# Editing a minibinder against ribosomal RNA small subunit methyltransferase I

The surface covered by this binder was a patch of strands, loops and flanking helices on ribosomal RNA small subunit methyltransferase I from Mycoplasmopsis pulmonis. The binder, 65 residues long, met it mainly with two helices. All structures and outcomes described here were computed predictions, and none was verified by measurement.

Target sequence: MAKIYIVGTPIGNLSDITLRALETLKKVDYIACEDTRVSKILLNHYQINKPLFSYHKFNEKSKLNYIFELVESGSDVALISDSGMPVISDPGFLLIREAKKKNIDLEVIPGVSAFSMAFVKSSFPLPFSFLGFLNDKTGKRKNELKKLSAGISYISYVSKYKLIQTLKDLKEVFGLNVEVFLTRELTKKFENDYTGTIDEIIDQLGESIKGEFTLIFFIKQA

Starting binder: MFDPRFAPFVRILQRKFEDFKREGMPDDERRDFLDDLEQLLRAAERYGDAAGAALARRMIAEVRR

Predicted complex (target, then binder):
């Protein structure tokens, strides 16, 4: 019976792809990907020449029909995102839910997730909660922060454009009752980690902020 | 003759093409459909499938106009 494969891909270093991911991508009949241009970088590097089509937030409903019709015709289909594990913070949840309703075979192929790597590097305590992205608006972001419980480590992805204000919001909401770990450019050449008080981290970042960031913070008991 | 390996994809895209000719489609869907047709063309060229490539080129030309 034909399968759908949910395949993890690298988050910045092409060498982080697993052998099972490579084997899977080479054996499937079709690859659904978030951005065909982005995914071709990985696929060309590993000489994977499979028919592609896009599958993203804005076409997800119509492209589900492509995937299900291909599978019902006996074709294996892999889903990948632009980086990392599909579905988490990415489109694909609807695909998984509908495939289960149809009793279509699904297999998840392991891959890198930036939040888990950042957590390992942080040495921050369990339990943790992965928040995805905090709200882009400062007022809404502060309201979300105020609802968070003490004694838990929280993990968020933060854009370079929102990083400084997000750190300032943490300081405003929690004062001295928050510990922060920040990492940038995970797996890439200029990967770097930042620790200290929020003011120390802001000073270390300087004025030219570049790259992709993962933020971890721990709210201390008052 | 189409390569049997991607014949199901050809059938999906041909059906969508007939729907386009009958009903049209919104601009964002049309751009997405053109990308799908371009991926079919590239696959057909890569496998040396002249019939598949010619079909893809014909559909692309009509969707653009």
């Amino acid at each position: 019976m034909a399968k759908i494969y949910i395949v993890g891909t690298p988050i910045g270093n092409l060498s982080d792809i697993t052998l099972r991911a490579l084997e899977t991508l080479k054996k499937v009949d079709y690859i659904a990907c978030e951005d065909t241009r982005v995914s071709k970088i990985l696929l060309n590097h590993y000489q994977i020449n499979k028919p592609l089509f896009s599958y993203h937030k804005f076409n997800e409903k119509s492209k589900l029909n492509y995937i299900f019709e291909l599978v019902e015709s006996g074709s294996d289909v892999a889903l990948i995102s632009d980086s990392g594990m599909p579905v988490i913070s990415d489109p694909g949840f609807l695909l998984i839910r509908e495939a289960k309703k149809k009793n279509i075979d699904l297999e998840v192929i392991p891959g890198v997730s930036a939040f888990s790597m950042a957590f390992v590097k942080s040495s921050f305590p369990l339990p943790f909660s992965f928040l995805g992205f905090l709200n882009d608006k400062t007022g809404k972001r502060k309201n979300e922060l105020k609802k968070l419980s003490a004694g838990i480590s929280y993990i968020s992805y933060v854009s370079k454009y929102k990083l400084i204000q997000t750190l300032k919001d943490l300081k405003e909401v929690f004062g001295l009752n928050v510990e922060v770990f920040l990492t940038r450019e995970l797996t890439k050449k200029f990967e770097n980690d930042y620790t200290g008080t929020i003011d120390e981290i802001i000073d270390q970042l300087g004025e030219s902020i570049k790259g992709e960031f993962t933020l971890i913070f721990f709210i201390k008991q008052a | 003759m189409f390569d049997p390996r991607f014949a199901p994809f050809v059938r999906i895209l041909q059906r969508k093409f007939e729907d386009f000719k009958r009903e049209g489609m919104p601009d964002d869907e049309r751009r997405d459909f053109l990308d799908d047709l371009e991926q079919l063309l590239r696959a057909a060229e890569r496998y040396g499938d002249a019939a598949g490539a010619a079909l893809a080129r014909r559909m692309i030309a009509e969707v653009r106009r």

The binder's first helix lay against the target's Tyr30, Phe53, Tyr66 and Leu70. Its second helix ran from the target's Asn59 and Lys63, past Leu52 and Lys40, to Pro51 and Asn49. Each variant was made from and compared with the best design so far, called the reference.

## Beside the target's Lys40

The first variant combined Asp19Glu and Arg42Glu. Asp19 had no lasting contact with the target, while Arg42, in the second helix, sat near the target's like-charged Lys40. The prediction was enhanced binding, and this variant became the reference. Glu19 still made no steady contact, but Glu42 formed a salt bridge with Lys40. Exchanging repulsion for attraction was a plausible reason, although this variant did not separate the two edits.

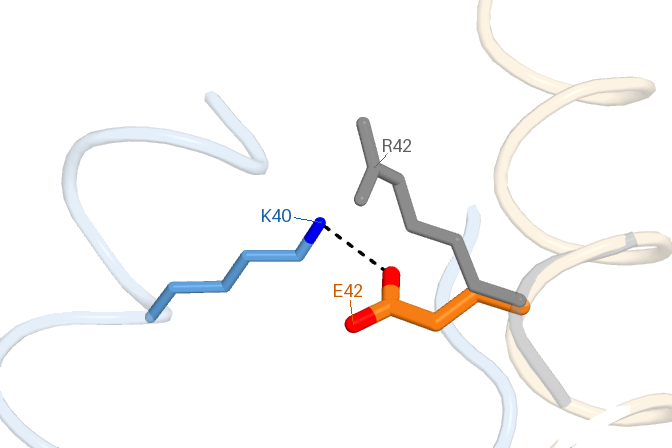
Arg42Glu beside the target's Lys40, with the old side chain in gray, the new one in orange and the target's residues in blue. The close-ups each come from a single predicted structure, whose polar contacts are dashed; some don't hold up in repeat predictions, and the text doesn't count them.

## The first helix and the aromatic patch

Pro8Tyr replaced a first-helix proline that rested on the target's Ser73. With this edit, predicted affinity stayed about where it was, and the reference was kept. Tyrosine also rested on Ser73, so the larger ring apparently found little more to hold.

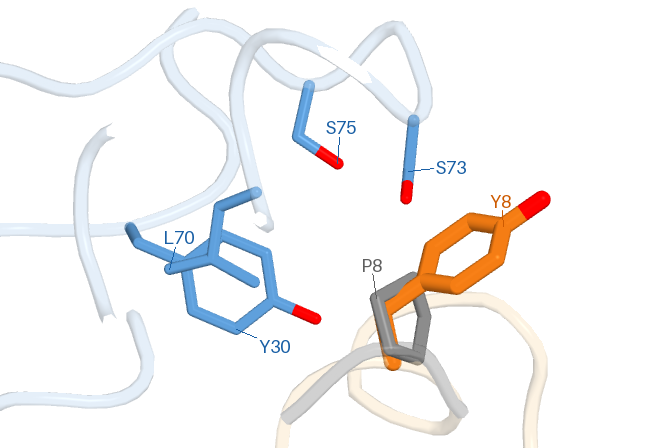
Pro8Tyr with the target's Tyr30, Leu70, Ser73 and Ser75.

Phe9Tyr, Ile12Trp and Gln39Ser came together. In the first helix, Phe9 touched the target's Tyr30, Phe53 and Tyr66, and Ile12 its Tyr66, Glu69 and Leu70. In the second, Gln39 lay against the target's Thr36 and Leu52 and hydrogen-bonded to Lys40. In this binder, the edits greatly reduced predicted binding and were dropped. The variant could not be placed reliably, leaving its contacts unknown. Larger side chains may have crowded the aromatic patch, but no single edit could be blamed.

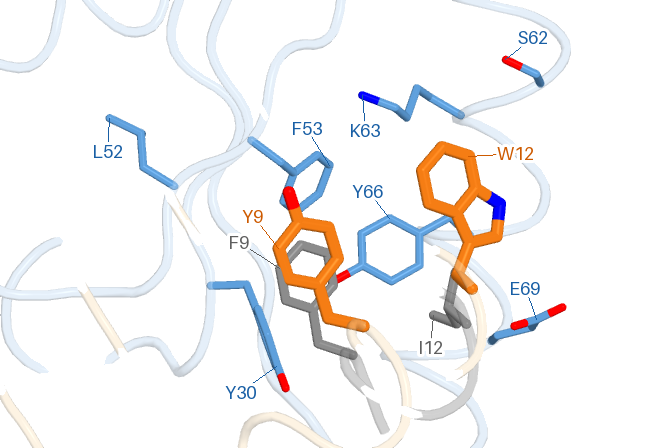
Phe9Tyr and Ile12Trp among target residues including Tyr30, Phe53, Tyr66 and Glu69.

Pro8His, Phe9Glu and Gln39Thr changed the residues facing the target's Ser73, aromatic patch and Leu52, respectively. If these edits were introduced, binding was expected to weaken sharply, so the reference stood. No trustworthy arrangement of the complex emerged. Burying a carboxylate among aromatic rings is generally costly, which made Glu9 a reasonable suspect.

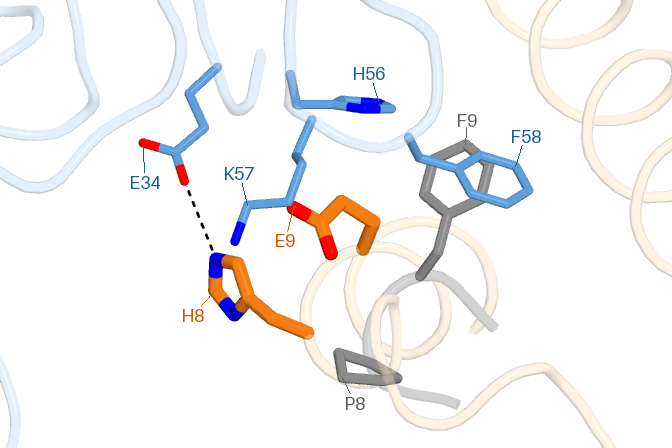
Phe9Glu and Pro8His, with the old binder overlaid on the new pose, near the target's Glu34, His56, Lys57 and Phe58.

## The middle of the second helix

Gln39Glu put a charge on the side chain that met the target's Thr36, Lys40 and Leu52. Relative to the reference, it left the modelled association about the same and was not kept. Glu39 formed a salt bridge with Lys40, hydrogen-bonded to Thr36 and stayed against Leu52. The cost of partly dehydrating a charge may have offset the bridge, especially as the binder's Glu42 already paired with that lysine.

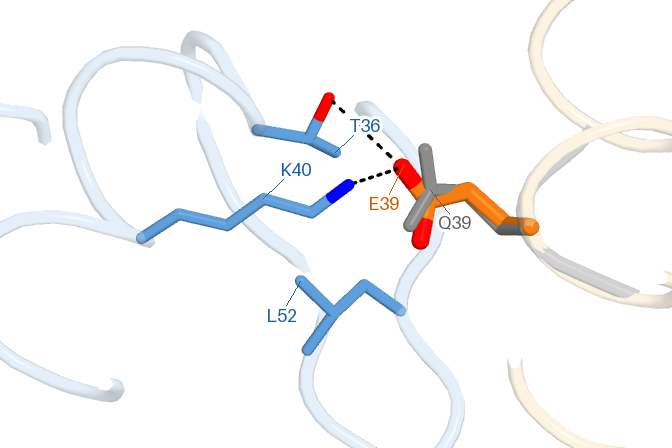
Gln39Glu with the target's Thr36, Lys40 and Leu52.

Gln39Thr, now alone, replaced the same glutamine with a short, branched residue. The prediction was essentially unchanged binding, and glutamine stayed. Thr39 gave up the target's Thr36 and Lys40, but lay against Pro51 and Leu52 and hydrogen-bonded to the Leu52 backbone, apparently an even trade. This pointed to the edits at positions 8 and 9 as the likelier trouble in the earlier variant containing Thr39.

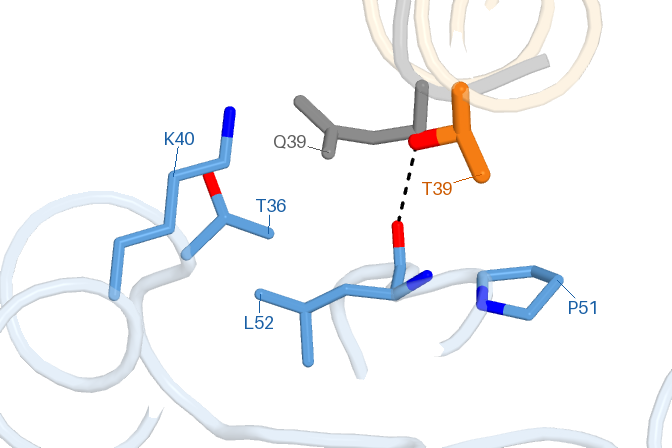
Gln39Thr with the target's Thr36, Lys40, Pro51 and Leu52.

## The target's Asn49 loop

Arg46Leu and Tyr47Leu lay farther along the second helix. Arg46 leaned on the target's Asn49, and Tyr47 hydrogen-bonded to that residue's backbone. With both edits, predicted affinity fell, and neither was kept. Leu46 still touched Asn49, whereas Leu47 had no steady partner. Losing the tyrosine's reach and hydroxyl may have mattered, though either leucine could have contributed.

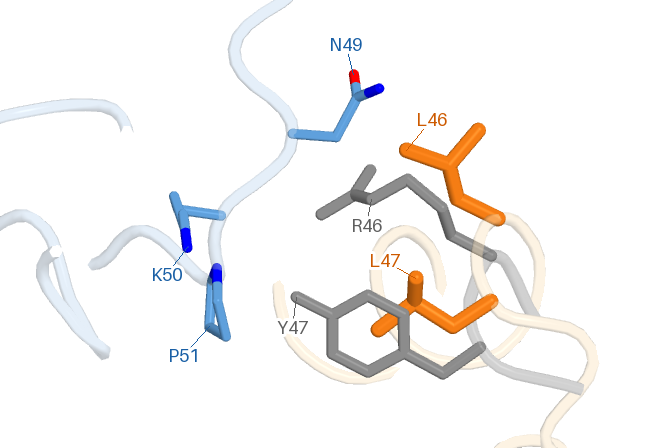
Arg46Leu and Tyr47Leu beside the target's Asn49, Lys50 and Pro51.

Arg46Asn changed only the arginine resting on the target's Asn49. In this binder, the edit boosted predicted binding and joined the reference. Asn46 merely grazed Asn49, so the contacts did not explain the gain. One possibility was that a small, neutral, polar residue suited this edge near the target's Lys50 better than a long cation.

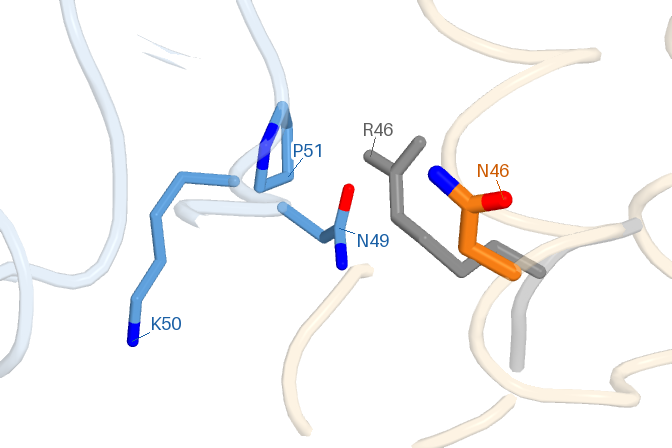
Arg46Asn beside the target's Asn49, Lys50 and Pro51.

## Across both binder helices

Phe9Met, Lys16Asp and Ala43Met were made together. Phe9 occupied the aromatic patch, Lys16 in the first helix lay along the target's Tyr66 and hydrogen-bonded to it, and Ala43 in the second sat on the target's Pro51. With these introduced, binding was expected to weaken greatly, and the variant was discarded.

Met9 kept the aromatic partners and added the target's Leu70, Asp16 still engaged Tyr66, and Met43 spread over Asn49, Lys50 and Pro51. Meanwhile, the binder's Asp32 gained the target's His56 but lost its bonds to Ser54 and Lys63. This suggested that the binder had shifted unfavorably despite its added contacts.

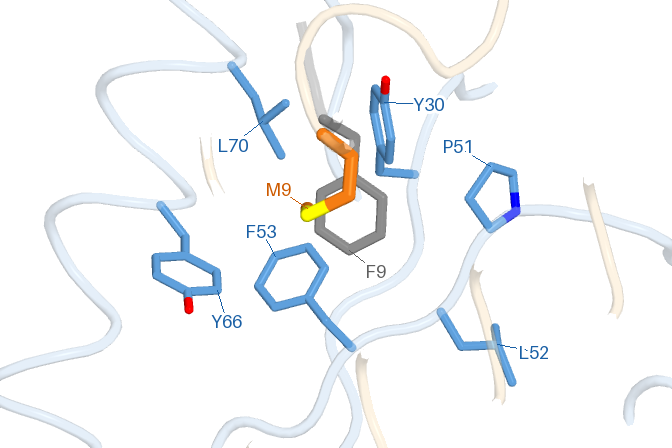
Phe9Met among target residues including Tyr30, Phe53, Tyr66 and Leu70.

Phe9Met was next combined with Asp32Thr and Tyr47Asp. Besides the ring in the aromatic patch and the tyrosine at the Asn49 loop, this replaced a second-helix aspartate that hydrogen-bonded to the target's Ser54 and Asn59 and paired with Lys63. Relative to the reference, the edits weakened the modelled association and were set aside. Met9 again reached the patch, but Thr32 hardly met the aspartate's partners and Asp47 held nothing steadily. The lost polar contacts and the missing ring were both possible causes.

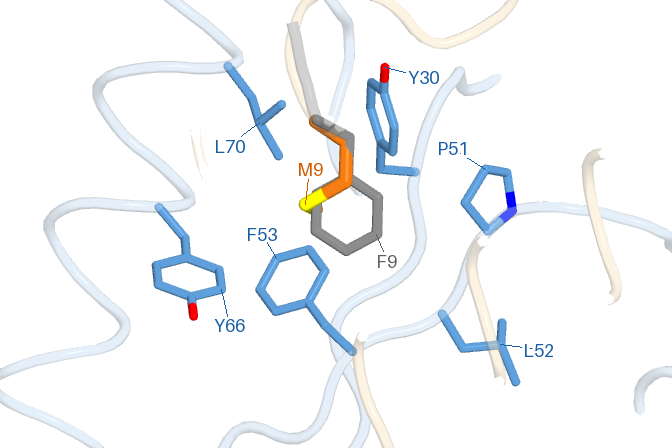
Phe9Met with the target's Tyr30, Pro51, Leu52, Phe53, Tyr66 and Leu70.

Ala43Met alone enlarged the residue sitting on the target's Pro51. The prediction was reduced binding, so alanine stayed. Met43 touched the target's Asn49, Lys50 and Pro51, but distant hydrogen bonds from the binder's Arg5 and Lys16 to the target's Tyr30 and Tyr66 disappeared. Bulk here may have levered the binder out of position. The loss was smaller than when Phe9Met and Lys16Asp accompanied it, implying a further cost from one or both.

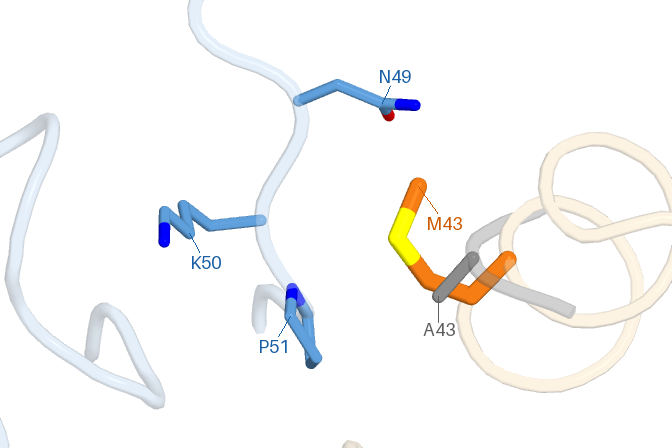
Ala43Met beside the target's Asn49, Lys50 and Pro51.

Pro8Asn, Phe9Tyr and Gln39Val again altered the residues on the target's Ser73, aromatic patch and Leu52. With these edits, predicted affinity fell steeply, and the reference remained. The binder's placement was too uncertain for contacts to be read. Both variants containing Tyr9 had now fared this way, hinting that the patch had no room for an extra hydroxyl, although that edit was never isolated.

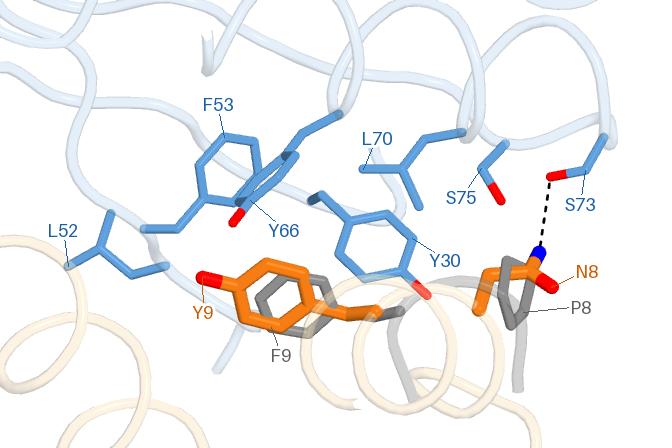
Phe9Tyr and Pro8Asn among target residues including Tyr30, Phe53, Tyr66 and Ser73.

## Around the target's Thr36 and Lys40

Gln39Asn shortened by one carbon the amide side chain that touched the target's Thr36 and Leu52 and bonded to Lys40. In this binder, it reduced predicted binding and was not adopted. Asn39 retained all three partners, but the binder's Lys16 lost hold of the target's Tyr66. The shorter reach may have tugged the binder aside; the local contacts alone did not explain the loss.

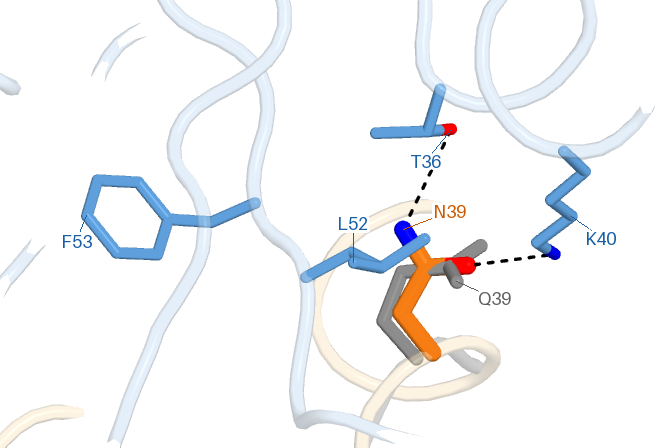
Gln39Asn with the target's Thr36, Lys40, Leu52 and Phe53.

Pro26Ser, Glu42Arg and Asn46Arg changed a loop residue with no steady target contact and restored two starting arginines. Glu42 had paired with the target's Lys40, and Asn46 had brushed its Asn49. If these edits were made, binding was expected to weaken, so none was carried forward. Arg42 again put like charge near Lys40, Arg46 returned to Asn49, and Ser26 found no partner. The result was consistent with undoing earlier gains, without showing each edit's share.

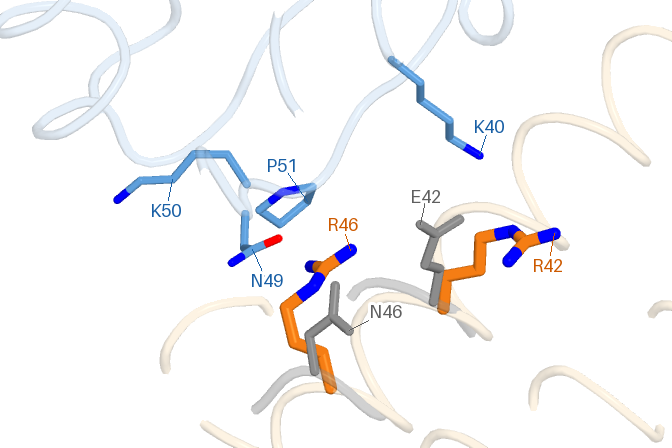
Asn46Arg and Glu42Arg with the target's Lys40, Asn49, Lys50 and Pro51.

## The margins of the interface

Glu18Ala removed a first-helix charge that had no regular contact with the target. Relative to the reference, it did not appreciably alter the modelled association and was not kept. Ala18 was likewise unengaged, probably explaining the indifference.

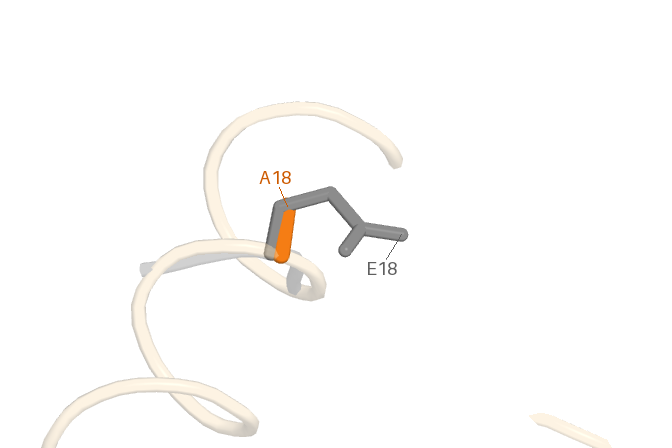
Glu18Ala, with no target residue near enough to be drawn.

Arg5Thr, Phe6Leu and Gln39Asn came as a set. Arg5, in the binder's opening loop, made a backbone hydrogen bond to the target's Tyr30, and Phe6 only skimmed Tyr30 and Pro51. Gln39 met the target's Thr36, Lys40 and Leu52. The prediction was enhanced binding, and all three edits entered the reference.

Thr5 kept the backbone bond and added contact with the target's Asp29. The binder's Leu6 and Tyr47 both settled on Pro51, while Asn39 retained only Leu52. Since Gln39Asn alone had been unfavorable, a closer fit at positions 5 and 6 probably outweighed it or changed its effect.

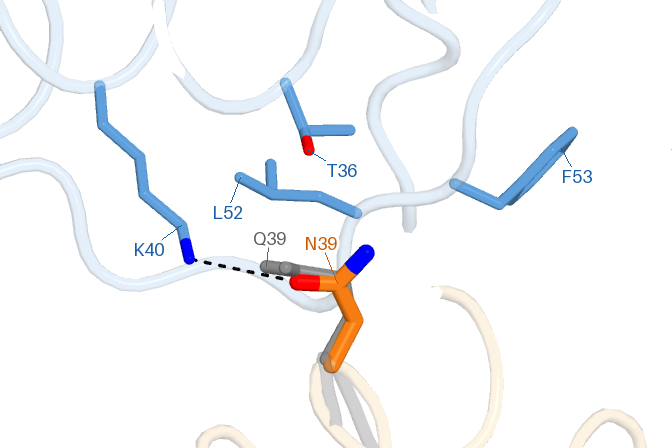
Gln39Asn near the target's Thr36, Lys40, Leu52 and Phe53.

Glu42Arg, by itself, reversed the charge paired with the target's Lys40. With this edit, predicted affinity stayed roughly level, and glutamate was retained. Arg42 brought like charge close to Lys40 but also lay against it, and the binder's Lys16 regained its packing with the target's Tyr66. These contacts may have compensated, and the result cautioned against crediting the first variant's gain wholly to the salt bridge.

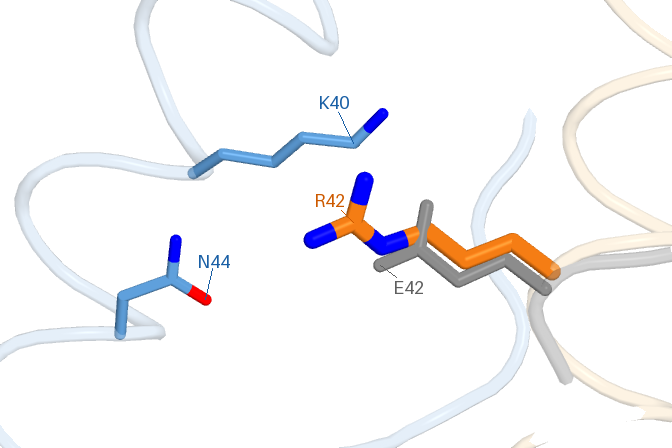
Glu42Arg with the target's Lys40 and Asn44.

Thr5Val, Lys16Arg and Tyr47Ala were combined. Thr5 engaged the target's Asp29 and Tyr30, Lys16 bonded to its Tyr66, and Tyr47 covered its Pro51. In this binder, the edits made little difference to predicted binding and were not kept. Val5 preserved the backbone bond, Arg16 bonded to Tyr66 despite nearing the target's Lys63, and Ala47 lost steady contact. The surviving hydrogen bonds may have sufficed, and Tyr47 seemed dispensable in this setting.

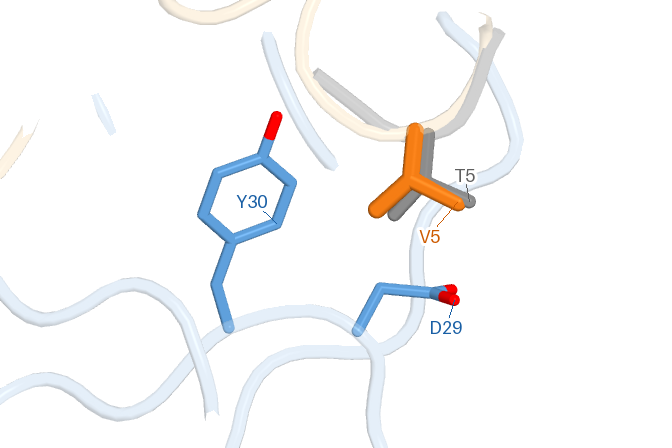
Thr5Val beside the target's Asp29 and Tyr30.

## The whole interface

The best design carried Arg5Thr, Phe6Leu, Asp19Glu, Gln39Asn, Arg42Glu and Arg46Asn. It was predicted to bind far better than the starting binder, with a confidently modelled interface.

Final binder: MFDPTLAPFVRILQRKFEEFKREGMPDDERRDFLDDLENLLEAAENYGDAAGAALARRMIAEVRR

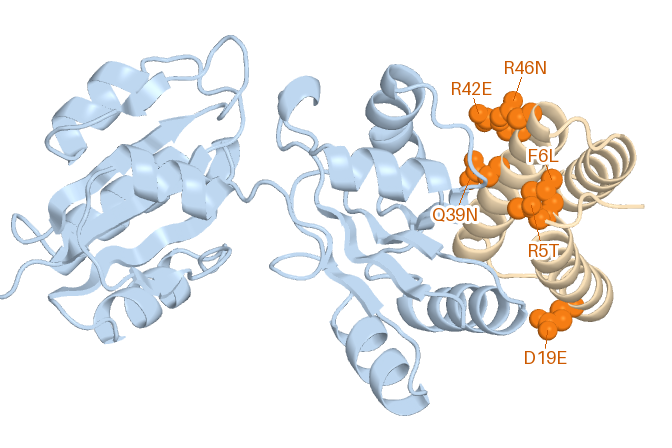
The final complex, with the target in pale blue, the binder in pale orange and side chains that differ from the start as orange spheres.

The predictions favored a hydrophobic center, with the binder's Phe9, Ile12 and Leu13 covering the target's Tyr30, Phe53, Tyr66 and Leu70. Every variant replacing Phe9 fared worse, though always with other edits present. Around this center, the best design kept Asp32 and Asp36 paired with the target's Lys63, Arg15 paired with its Glu69, and a hydrogen bond from position 16 to its Tyr66. None of these was tested alone.

Near the target's Asn49 and Pro51, the predictions favored a small alanine at binder position 43 and asparagine over arginine at 46. Thr5 and Leu6 were favored as part of a set with Asn39, an edit that was unfavorable alone; position 39 otherwise accepted glutamine, glutamate or threonine. Glutamate at 42 complemented the target's Lys40 but was not essential in the final design. The changes to avoid were added bulk at 43 and combinations that replaced the phenyl ring at 9 or stripped the polar contacts from 32.